Minibinder mutants against an Atopobiaceae thioesterase

The target is a thioesterase from Atopobiaceae.

Target sequence: MSESNTTSQQAIDEQRRLLEKRLPVDFKEVRCLGDMELLSVAPREIRLRTHIADDALNPRGFAHGGWLFTLCDASSGALVFSHGLDCVTQNASINYLHGGWPGDTVDIDVRALHWGRTTIVNEVTLTNQDGRPLAVATMTMYVMR

Starting binder: SSGVTPRHYRIYKQLISYVAEKAKDHPEIQKAAREVDAMLNRVAAGEATEEQLYAKLVKLRRAYEKAFGD

Modelled complex:
């Protein structure tokens, strides 16, 4: 029991280390995503935070649906990468629930619904700082060898 | 920061206009929208920061959501 918990914490610490190394680089290479804060790490769930800045806006002044989708896609990959795996997105579905406003933060919750050897399915939930859901996506990740 | 480009200025004006039209019968939202508009002009003039503009936008969103909900 206690040794199992200690081993589980060592695995989580390694996940955090990989995320802390990769997030500042990987997300900055996609110029529209901006800076990313790592909030929490668990074996099948991570939480991240960013904000809605000028470059994320559509012509009407709300967060672009494509920008929100890119957040879902990049963060879904990050959960997989946190285990030392590589992947590509095979399929995705997204529902836009409330508008993203400039000046809001976006909390990103990625949790695995299925974790197979070749296929990982993640649910991504985007919420603002008041807990209002902006979008929910299901992301199917193909694990590459 | 003087990060408000002519394009971003127009985008913010579109947001303000949309909210003001939809909330024409809501004085609290009208007031918040005018505060965003004033702050936008100050930021465009180099007299305020983008962070100050964002704070006004959050207040506007909260007023909007209180009146219109989801």
């Amino acid at each position: 029991m206690s040794e199992s918990n200690t081993t589980s914490q060592q695995a989580i610490d390694e996940q955090r280390r990989l995320l802390e190394k990769r997030l500042p680089v990987d997300f900055k290479e996609v110029r529209c995503l901006g800076d990313m804060e790592l909030l929490s790490v668990a074996p099948r769930e991570i939480r991240l935070r960013t904000h809605i800045a000028d470059d994320a806006l559509n012509p009407r002044g709300f967060a672009h649906g494509g920008w929100l989708f890119t957040l879902c896609d990049a963060s879904s990959g990050a959960l997989v990468f946190s285990h030392g795996l590589d992947c590509v997105t095979q399929n995705a579905s997204i529902n836009y629930l409330h508008g993203g406003w400039p000046g809001d933060t976006v909390d990103i919750d990625v949790r695995a619904l299925h974790w197979g050897r070749t296929t990982i399915v993640n649910e991504v939930t985007l919420t603002n700082q008041d807990g209002r859901p902006l979008a929910v996506a299901t992301m199917t990740m193909y694990v590459m060898r | 920061s003087s990060g408000v480009t002519p394009r971003h200025y127009r985008i913010y004006k579109q947001l303000i206009s949309y909210v003001a039209e939809k909330a024409k019968d809501h004085p609290e939202i009208q007031k918040a929208a005018r505060e965003v508009d004033a702050m936008l002009n100050r930021v465009a003039a180099g007299e305020a920061t983008e962070e100050q503009l964002y704070a006004k936008l959050v207040k506007l969103r909260r007023a909007y959501e209180k009146a219109f909900g989801d």

All structures and binding effects described here are computed predictions, and nothing has been measured.

1. The starting binder receives two edits, R to K at position 61 and E to Y at position 65, and predicted affinity is lower. Both sit on helix 3, where R61 lies against target W101 and D104 and forms salt bridges with D104 and D130, while binder E65 pairs with target R132. Lysine keeps the positive charge on a shorter side chain, and tyrosine removes a negative one. The mutant cannot be placed reliably on the target, so its contacts are unknown, and the effects of the two edits cannot be separated. The starting binder remains the current lead.

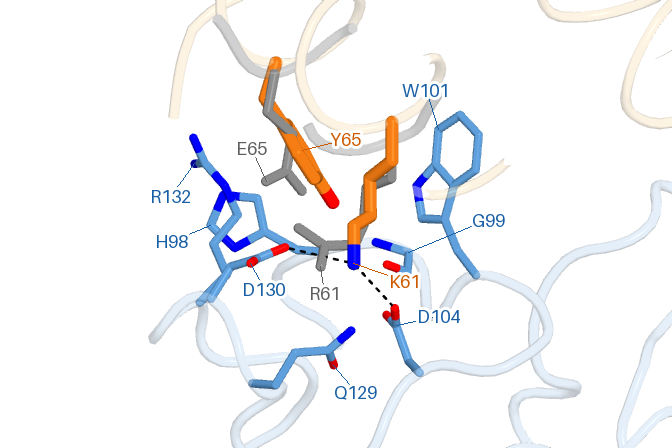
R to K at position 61 and E to Y at position 65, with old side chains in gray, new ones in orange and target residues, including W101, D104, D130 and R132, in blue. Each close-up shows one of several predicted models, with close polar atoms joined by dashes; some don't hold up in repeat predictions, and the text doesn't count them.

2. With R to M at position 61, the modelled interface deteriorates sharply. Methionine is long and flexible enough that it might still lie against target W101, but it has no charge to offer D104 and D130. Loss of those salt bridges may contribute, though the binding geometry is too uncertain to confirm it. The edit is dropped.

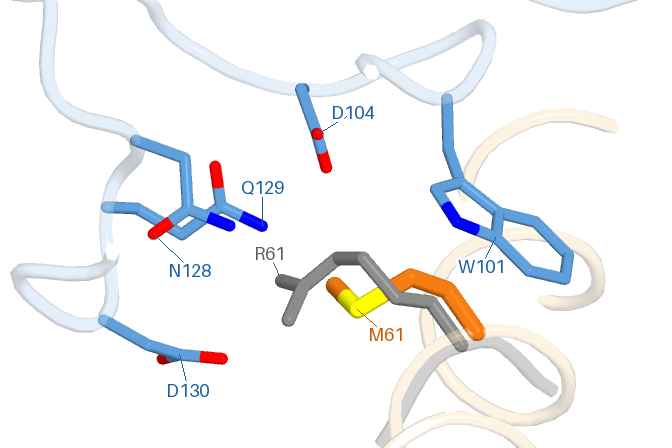
R to M at position 61, shown with target W101, D104 and D130.

3. Y to E at position 18 is predicted to stabilize the complex. The tyrosine, on helix 1, rests against target F62, whereas the glutamate forms a salt bridge with R60 in the same target loop. Elsewhere, the backbone of binder G69 loses its hydrogen bond to target R132. An acid is a natural partner for arginine, but this comparison cannot tell whether the gain comes from adding the charge or from removing the bulky ring. The mutant becomes the current lead.

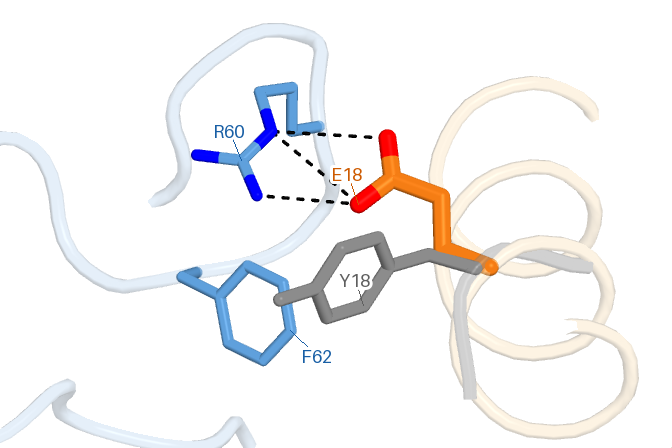
Y to E at position 18, beside target R60 and F62.

4. The mutant combining L to W at position 15 with R to V at position 61 is far inferior by the score. In the current lead, L15 on helix 1 fits against target G61, F62 and P102. Tryptophan may be too large for that spot, and valine has neither the reach nor the charge that binder R61 brings to target D104 and D130. No dependable model of the complex emerges, and either edit could be responsible. Neither is kept.

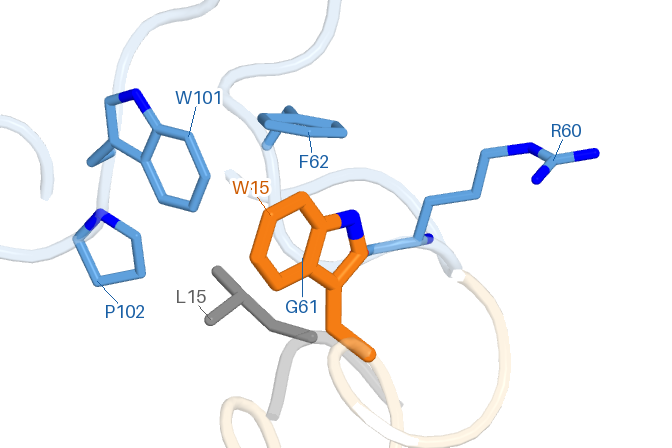
L to W at position 15, among target G61, F62, W101 and P102.

5. I to D at position 11 and L to I at position 15 together give much lower predicted affinity. Binder I11 makes nonpolar contact with target L57 and P59, a surface that would offer aspartate little in return for shedding its water. At binder position 15, isoleucine keeps the size of leucine but branches closer to the backbone, which could alter the fit. Both explanations are inferences, since the mutant's placement is unresolved and the edits come as a pair. The current lead stands.

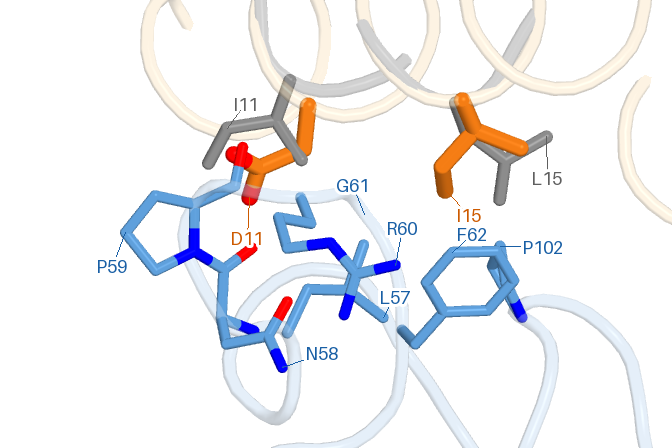
I to D at position 11 and L to I at position 15, with the mutant overlaid on the earlier design's pose near target L57, P59, F62 and P102.

6. On its own, L to Y at position 15 is predicted to destabilize the complex severely. The leucine's contacts with target G61, F62 and P102 have no trustworthy counterpart in the mutant's model. This single edit shows that position 15 is sensitive in its own right. A plausible reading is that the surface formed by these target loops suits the shape of leucine better than a longer, rigid ring with a polar tip. L15 stays.

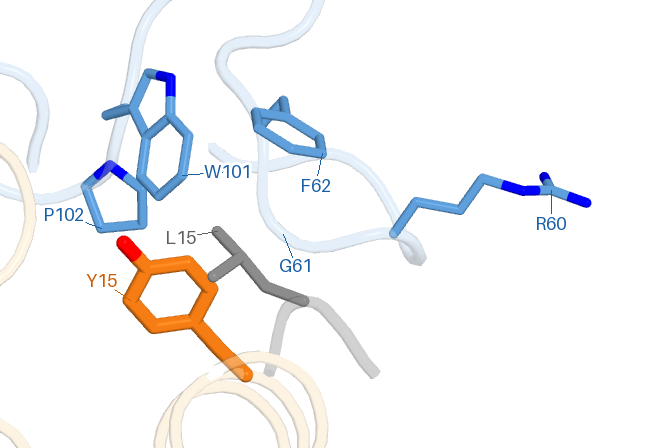
L to Y at position 15, with target G61, F62, W101 and P102 around it.

7. Q to E at position 14 leaves predicted affinity about where it was. The glutamine, on helix 1, lies against target R60, while the glutamate only grazes target P59 and R60. No salt bridge appears, so placing an acid near this arginine is not enough to make a useful pair. The current lead keeps Q14.

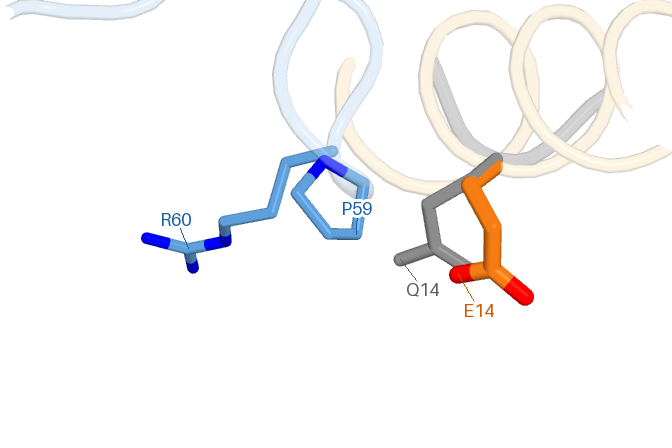
Q to E at position 14, next to target P59 and R60.

8. R to M at position 61, now made in the binder carrying E18, is again far inferior by the score. The arginine it replaces still touches target W101 and pairs with D104 and D130, and the methionine mutant again has no well-defined position on the target. The earlier gain on helix 1 evidently does not make up for this loss on helix 3. R61 is retained.

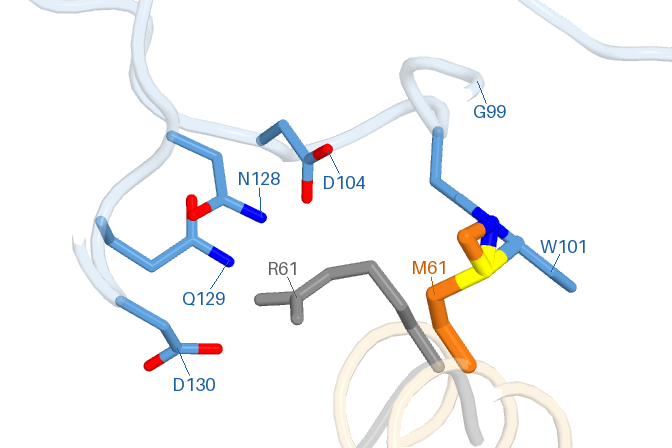
R to M at position 61, in a view that includes target G99, W101, D104 and D130.

9. The modelled interface improves with E to K at position 50. In the current lead, this helix 3 glutamate sits close to target D54, bringing two negative charges together. Lysine forms a salt bridge with that aspartate instead. The hydrogen bond from binder Y12 to target D54, seen in the starting model, also returns. Turning repulsion into attraction is the likely source of the gain, and the mutant, carrying E18 and K50, becomes the current lead.

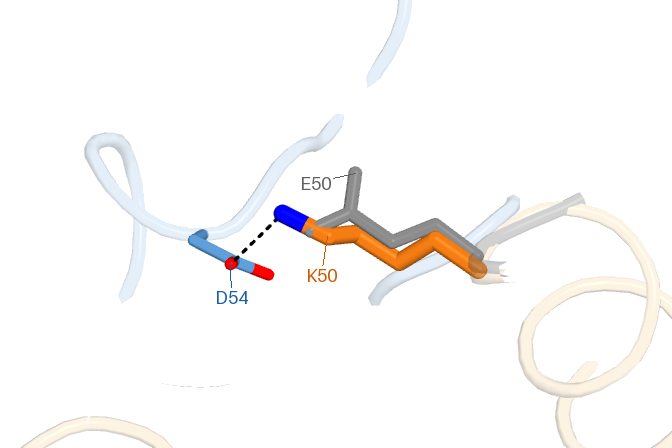
E to K at position 50, shown with target D54.

10. E to D at position 18 is about level with the current lead by the score. The glutamate both lies along target R60 and forms a salt bridge with it. Aspartate, one carbon shorter, keeps the bridge but not the packing, and binder Q14 also loses its contact with that arginine. Close packing around target R60 seems to count for little here. E18 is carried forward.

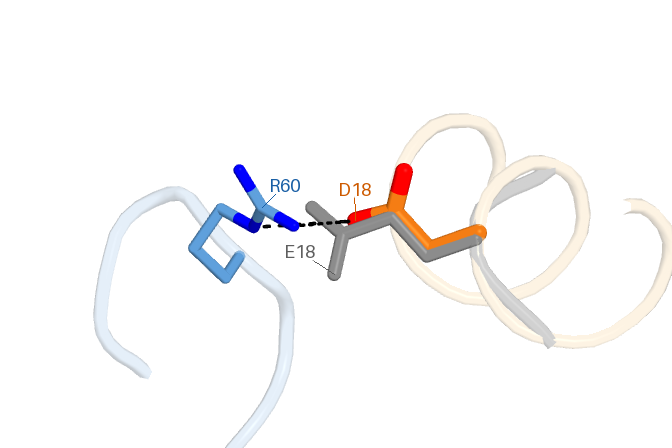
E to D at position 18 near target R60, with the old binder overlaid on the new pose.

11. When Y to L at position 12 is paired with E to K at position 18, the modelled interface deteriorates. Binder Y12 hydrogen-bonds to target D54 and presses against D54, L57 and P102, whereas leucine, with no ring or hydroxyl, reaches only P102. Binder K18 gives up the salt bridge to target R60, whose charge it now shares, and finds no lasting partner. Binder I11, Q14 and V58 also lose touch with target L57, R60 and G103, respectively. The loosening cannot be assigned to either edit alone, and both are dropped.

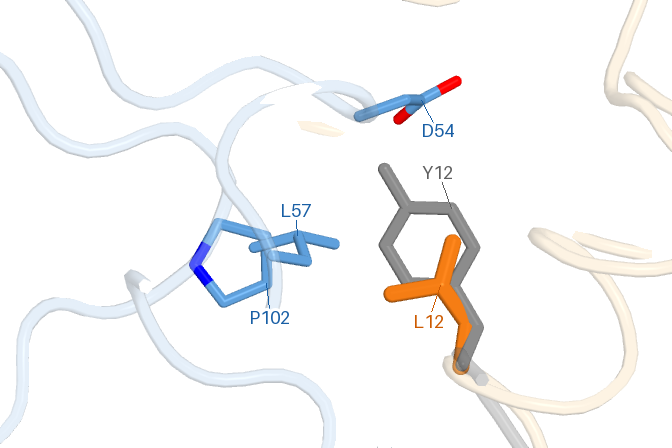
Y to L at position 12, alongside target D54, L57 and P102.

12. Predicted affinity is far lower after R to F at position 61. An aromatic ring could in principle stack on target W101, but it cannot replace the arginine's salt bridges to target D104 and D130. The prediction does not settle on a credible complex. As with methionine, the result suggests that nonpolar bulk is not enough at this position, and the current lead is unchanged.

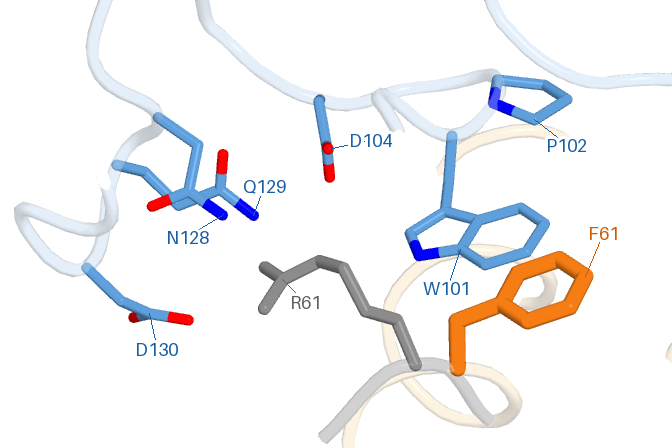
R to F at position 61, near target W101, P102, D104 and D130.

13. Two edits on helix 3, L to V at position 57 and E to D at position 65, yield higher predicted affinity. The leucine touches target P102, and the smaller valine touches both W101 and P102. The aspartate preserves the glutamate's packing and salt bridge with target R132. Other contacts shift too: binder H8 gains a hydrogen bond to the backbone of target D54, binder L15 trades target G61 for W101, and binder Y54 picks up target P102. The shorter side chains may let the helices seat more snugly, although neither edit can be credited separately. Both pass into the current lead.

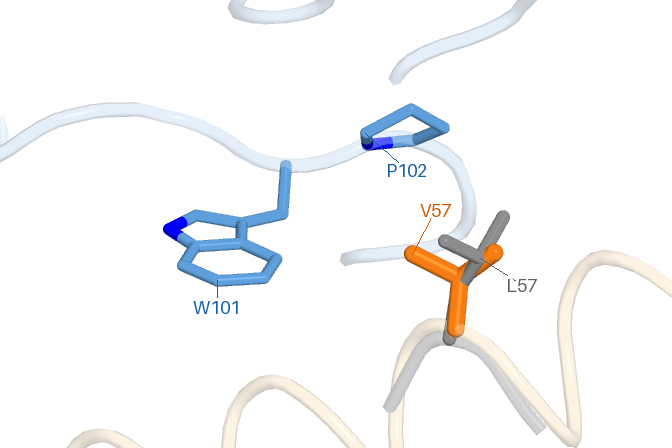
L to V at position 57, beside target W101 and P102.

14. R to K at position 7 makes no appreciable difference to the modelled interface. Neither side chain holds a persistent contact with the target from this spot early in helix 1. The exchange also preserves the charge, so a neutral result is consistent with the structure. The current lead keeps R7.

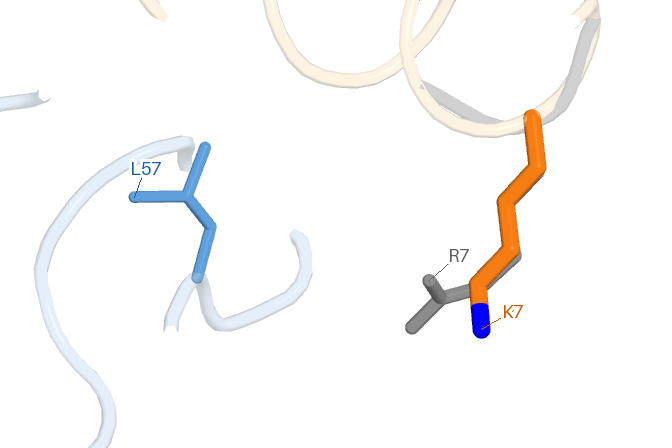
R to K at position 7, with target L57 in view.

15. With Q to N at position 14, the predicted stability of the complex is essentially unchanged. Asparagine maintains the contact with target R60 and adds a hydrogen bond to the backbone of target P59. Another forms between the backbones of binder L15 and target R60. The extra bonds bring no clear benefit, perhaps because these polar groups would otherwise bond equally well to water. The edit is not carried forward.

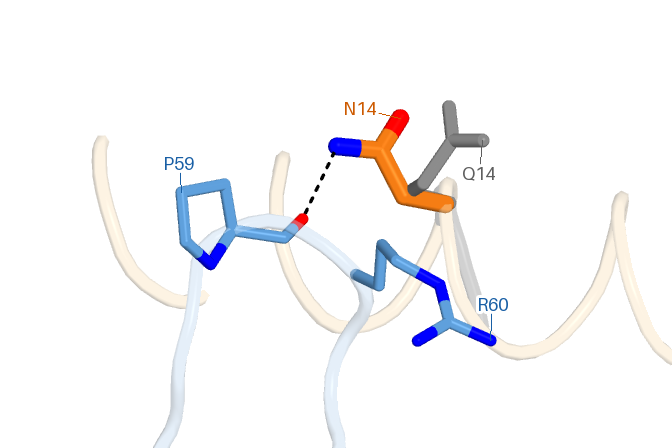
Q to N at position 14, shown with target P59 and R60.

16. R to K at position 61, this time alone, is predicted to destabilize the complex strongly. The lysine is modelled with the same partners as arginine, lying against target W101 and D104 and bridging to D104 and D130. Around it, binder D65 comes close to the like-charged target D130, binder V58 loses target G103, and binder D70 gains a salt bridge with target R132. These shifts do not fully explain so large a loss. Arginine's flat guanidinium group may span the two acids and cover the tryptophan better than lysine's compact amine can. R61 stays.

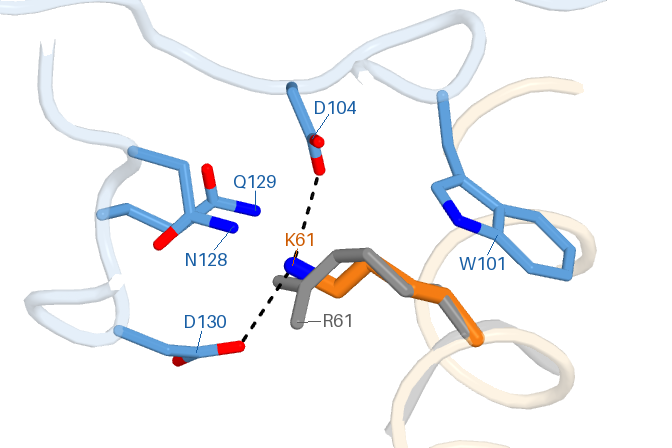
R to K at position 61, among target W101, D104, N128, Q129 and D130.

17. The mutant with R to L at position 61 is greatly inferior by the score. Leucine suits a helix, but it is shorter than arginine and has no polar group for target D104 or D130. Its actual contacts cannot be read, because the binder's placement is unreliable. Together with the other replacements here, this points to a need for both the shape and the charge of arginine. The current lead is retained.

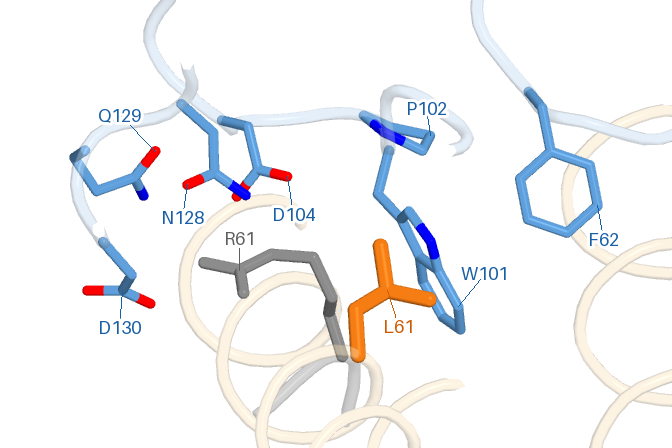
R to L at position 61, with the mutant superimposed on the earlier design's pose near target W101, D104 and D130.

18. E to L at position 18 gives much the same predicted affinity as the current lead. Leucine still lies against target R60, presumably along the nonpolar part of its side chain, but cannot form the salt bridge. That bridge therefore looks dispensable, and the gain in mutant 3 may owe as much to removing tyrosine as to adding an acid. E18 is kept.

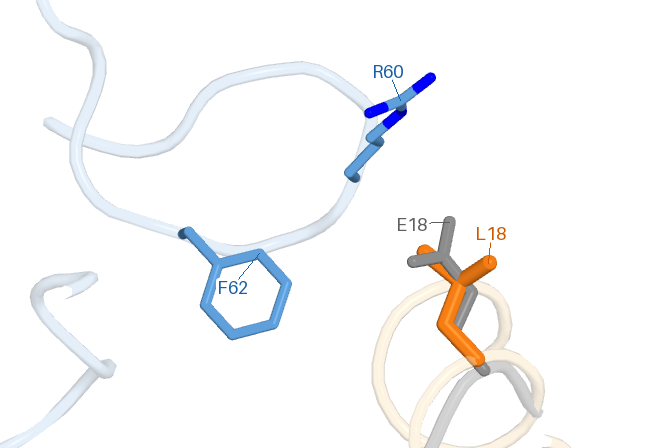
E to L at position 18, next to target R60 and F62.

The best design overall is mutant 13, which carries Y to E at position 18, E to K at position 50, L to V at position 57 and E to D at position 65. It is far superior to the starting binder by the score, and its interface is predicted with confidence.

Final binder: SSGVTPRHYRIYKQLISEVAEKAKDHPEIQKAAREVDAMLNRVAAGEATKEQLYAKVVKLRRAYDKAFGD

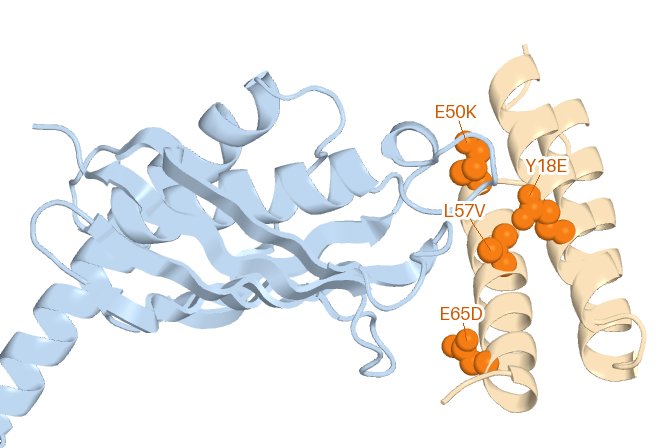
The whole final complex, with the target in pale blue, the binder in pale orange and the side chains that differ from the start as orange spheres.

Against this target, the predictions most clearly favor arginine at binder position 61, where it lies on target W101 and pairs with D104 and D130. Methionine, phenylalanine, leucine and even lysine each lower predicted affinity greatly. Around it, binder L15, V19, V57, L60 and Y64 cover target W101, while binder Y54 and V58 meet target G103. Of these, position 15 appears to need a side chain like leucine, since tyrosine fares very poorly alone, as do tryptophan and isoleucine in double mutants. The roles of V19, Y54, V58, L60 and Y64 rest on modelled contacts only.

The predictions also favor complementary charge around this nonpolar center. Lysine at binder position 50 is preferred to glutamate beside target D54, which also takes hydrogen bonds from binder H8, Y12 and Y54. Binder R62 pairs with target D130, and an acid at binder position 65 pairs with target R132, with D65 and V57 favored as a combination. On helix 1, nonpolar I11 and aromatic Y12 cover target L57 and are worth keeping, although each is changed only alongside another edit.

There is more freedom elsewhere on helix 1. Position 18 accepts glutamate, aspartate or leucine, position 14 accepts glutamine, glutamate or asparagine, and position 7 accepts arginine or lysine. The predictions argue against replacing binder R61, putting a large aromatic ring at position 15 or tyrosine at position 18, and leaving an acid at position 50. On the weaker evidence of double mutants, they also disfavor an acid at position 11 and a positive charge at position 18, next to target R60.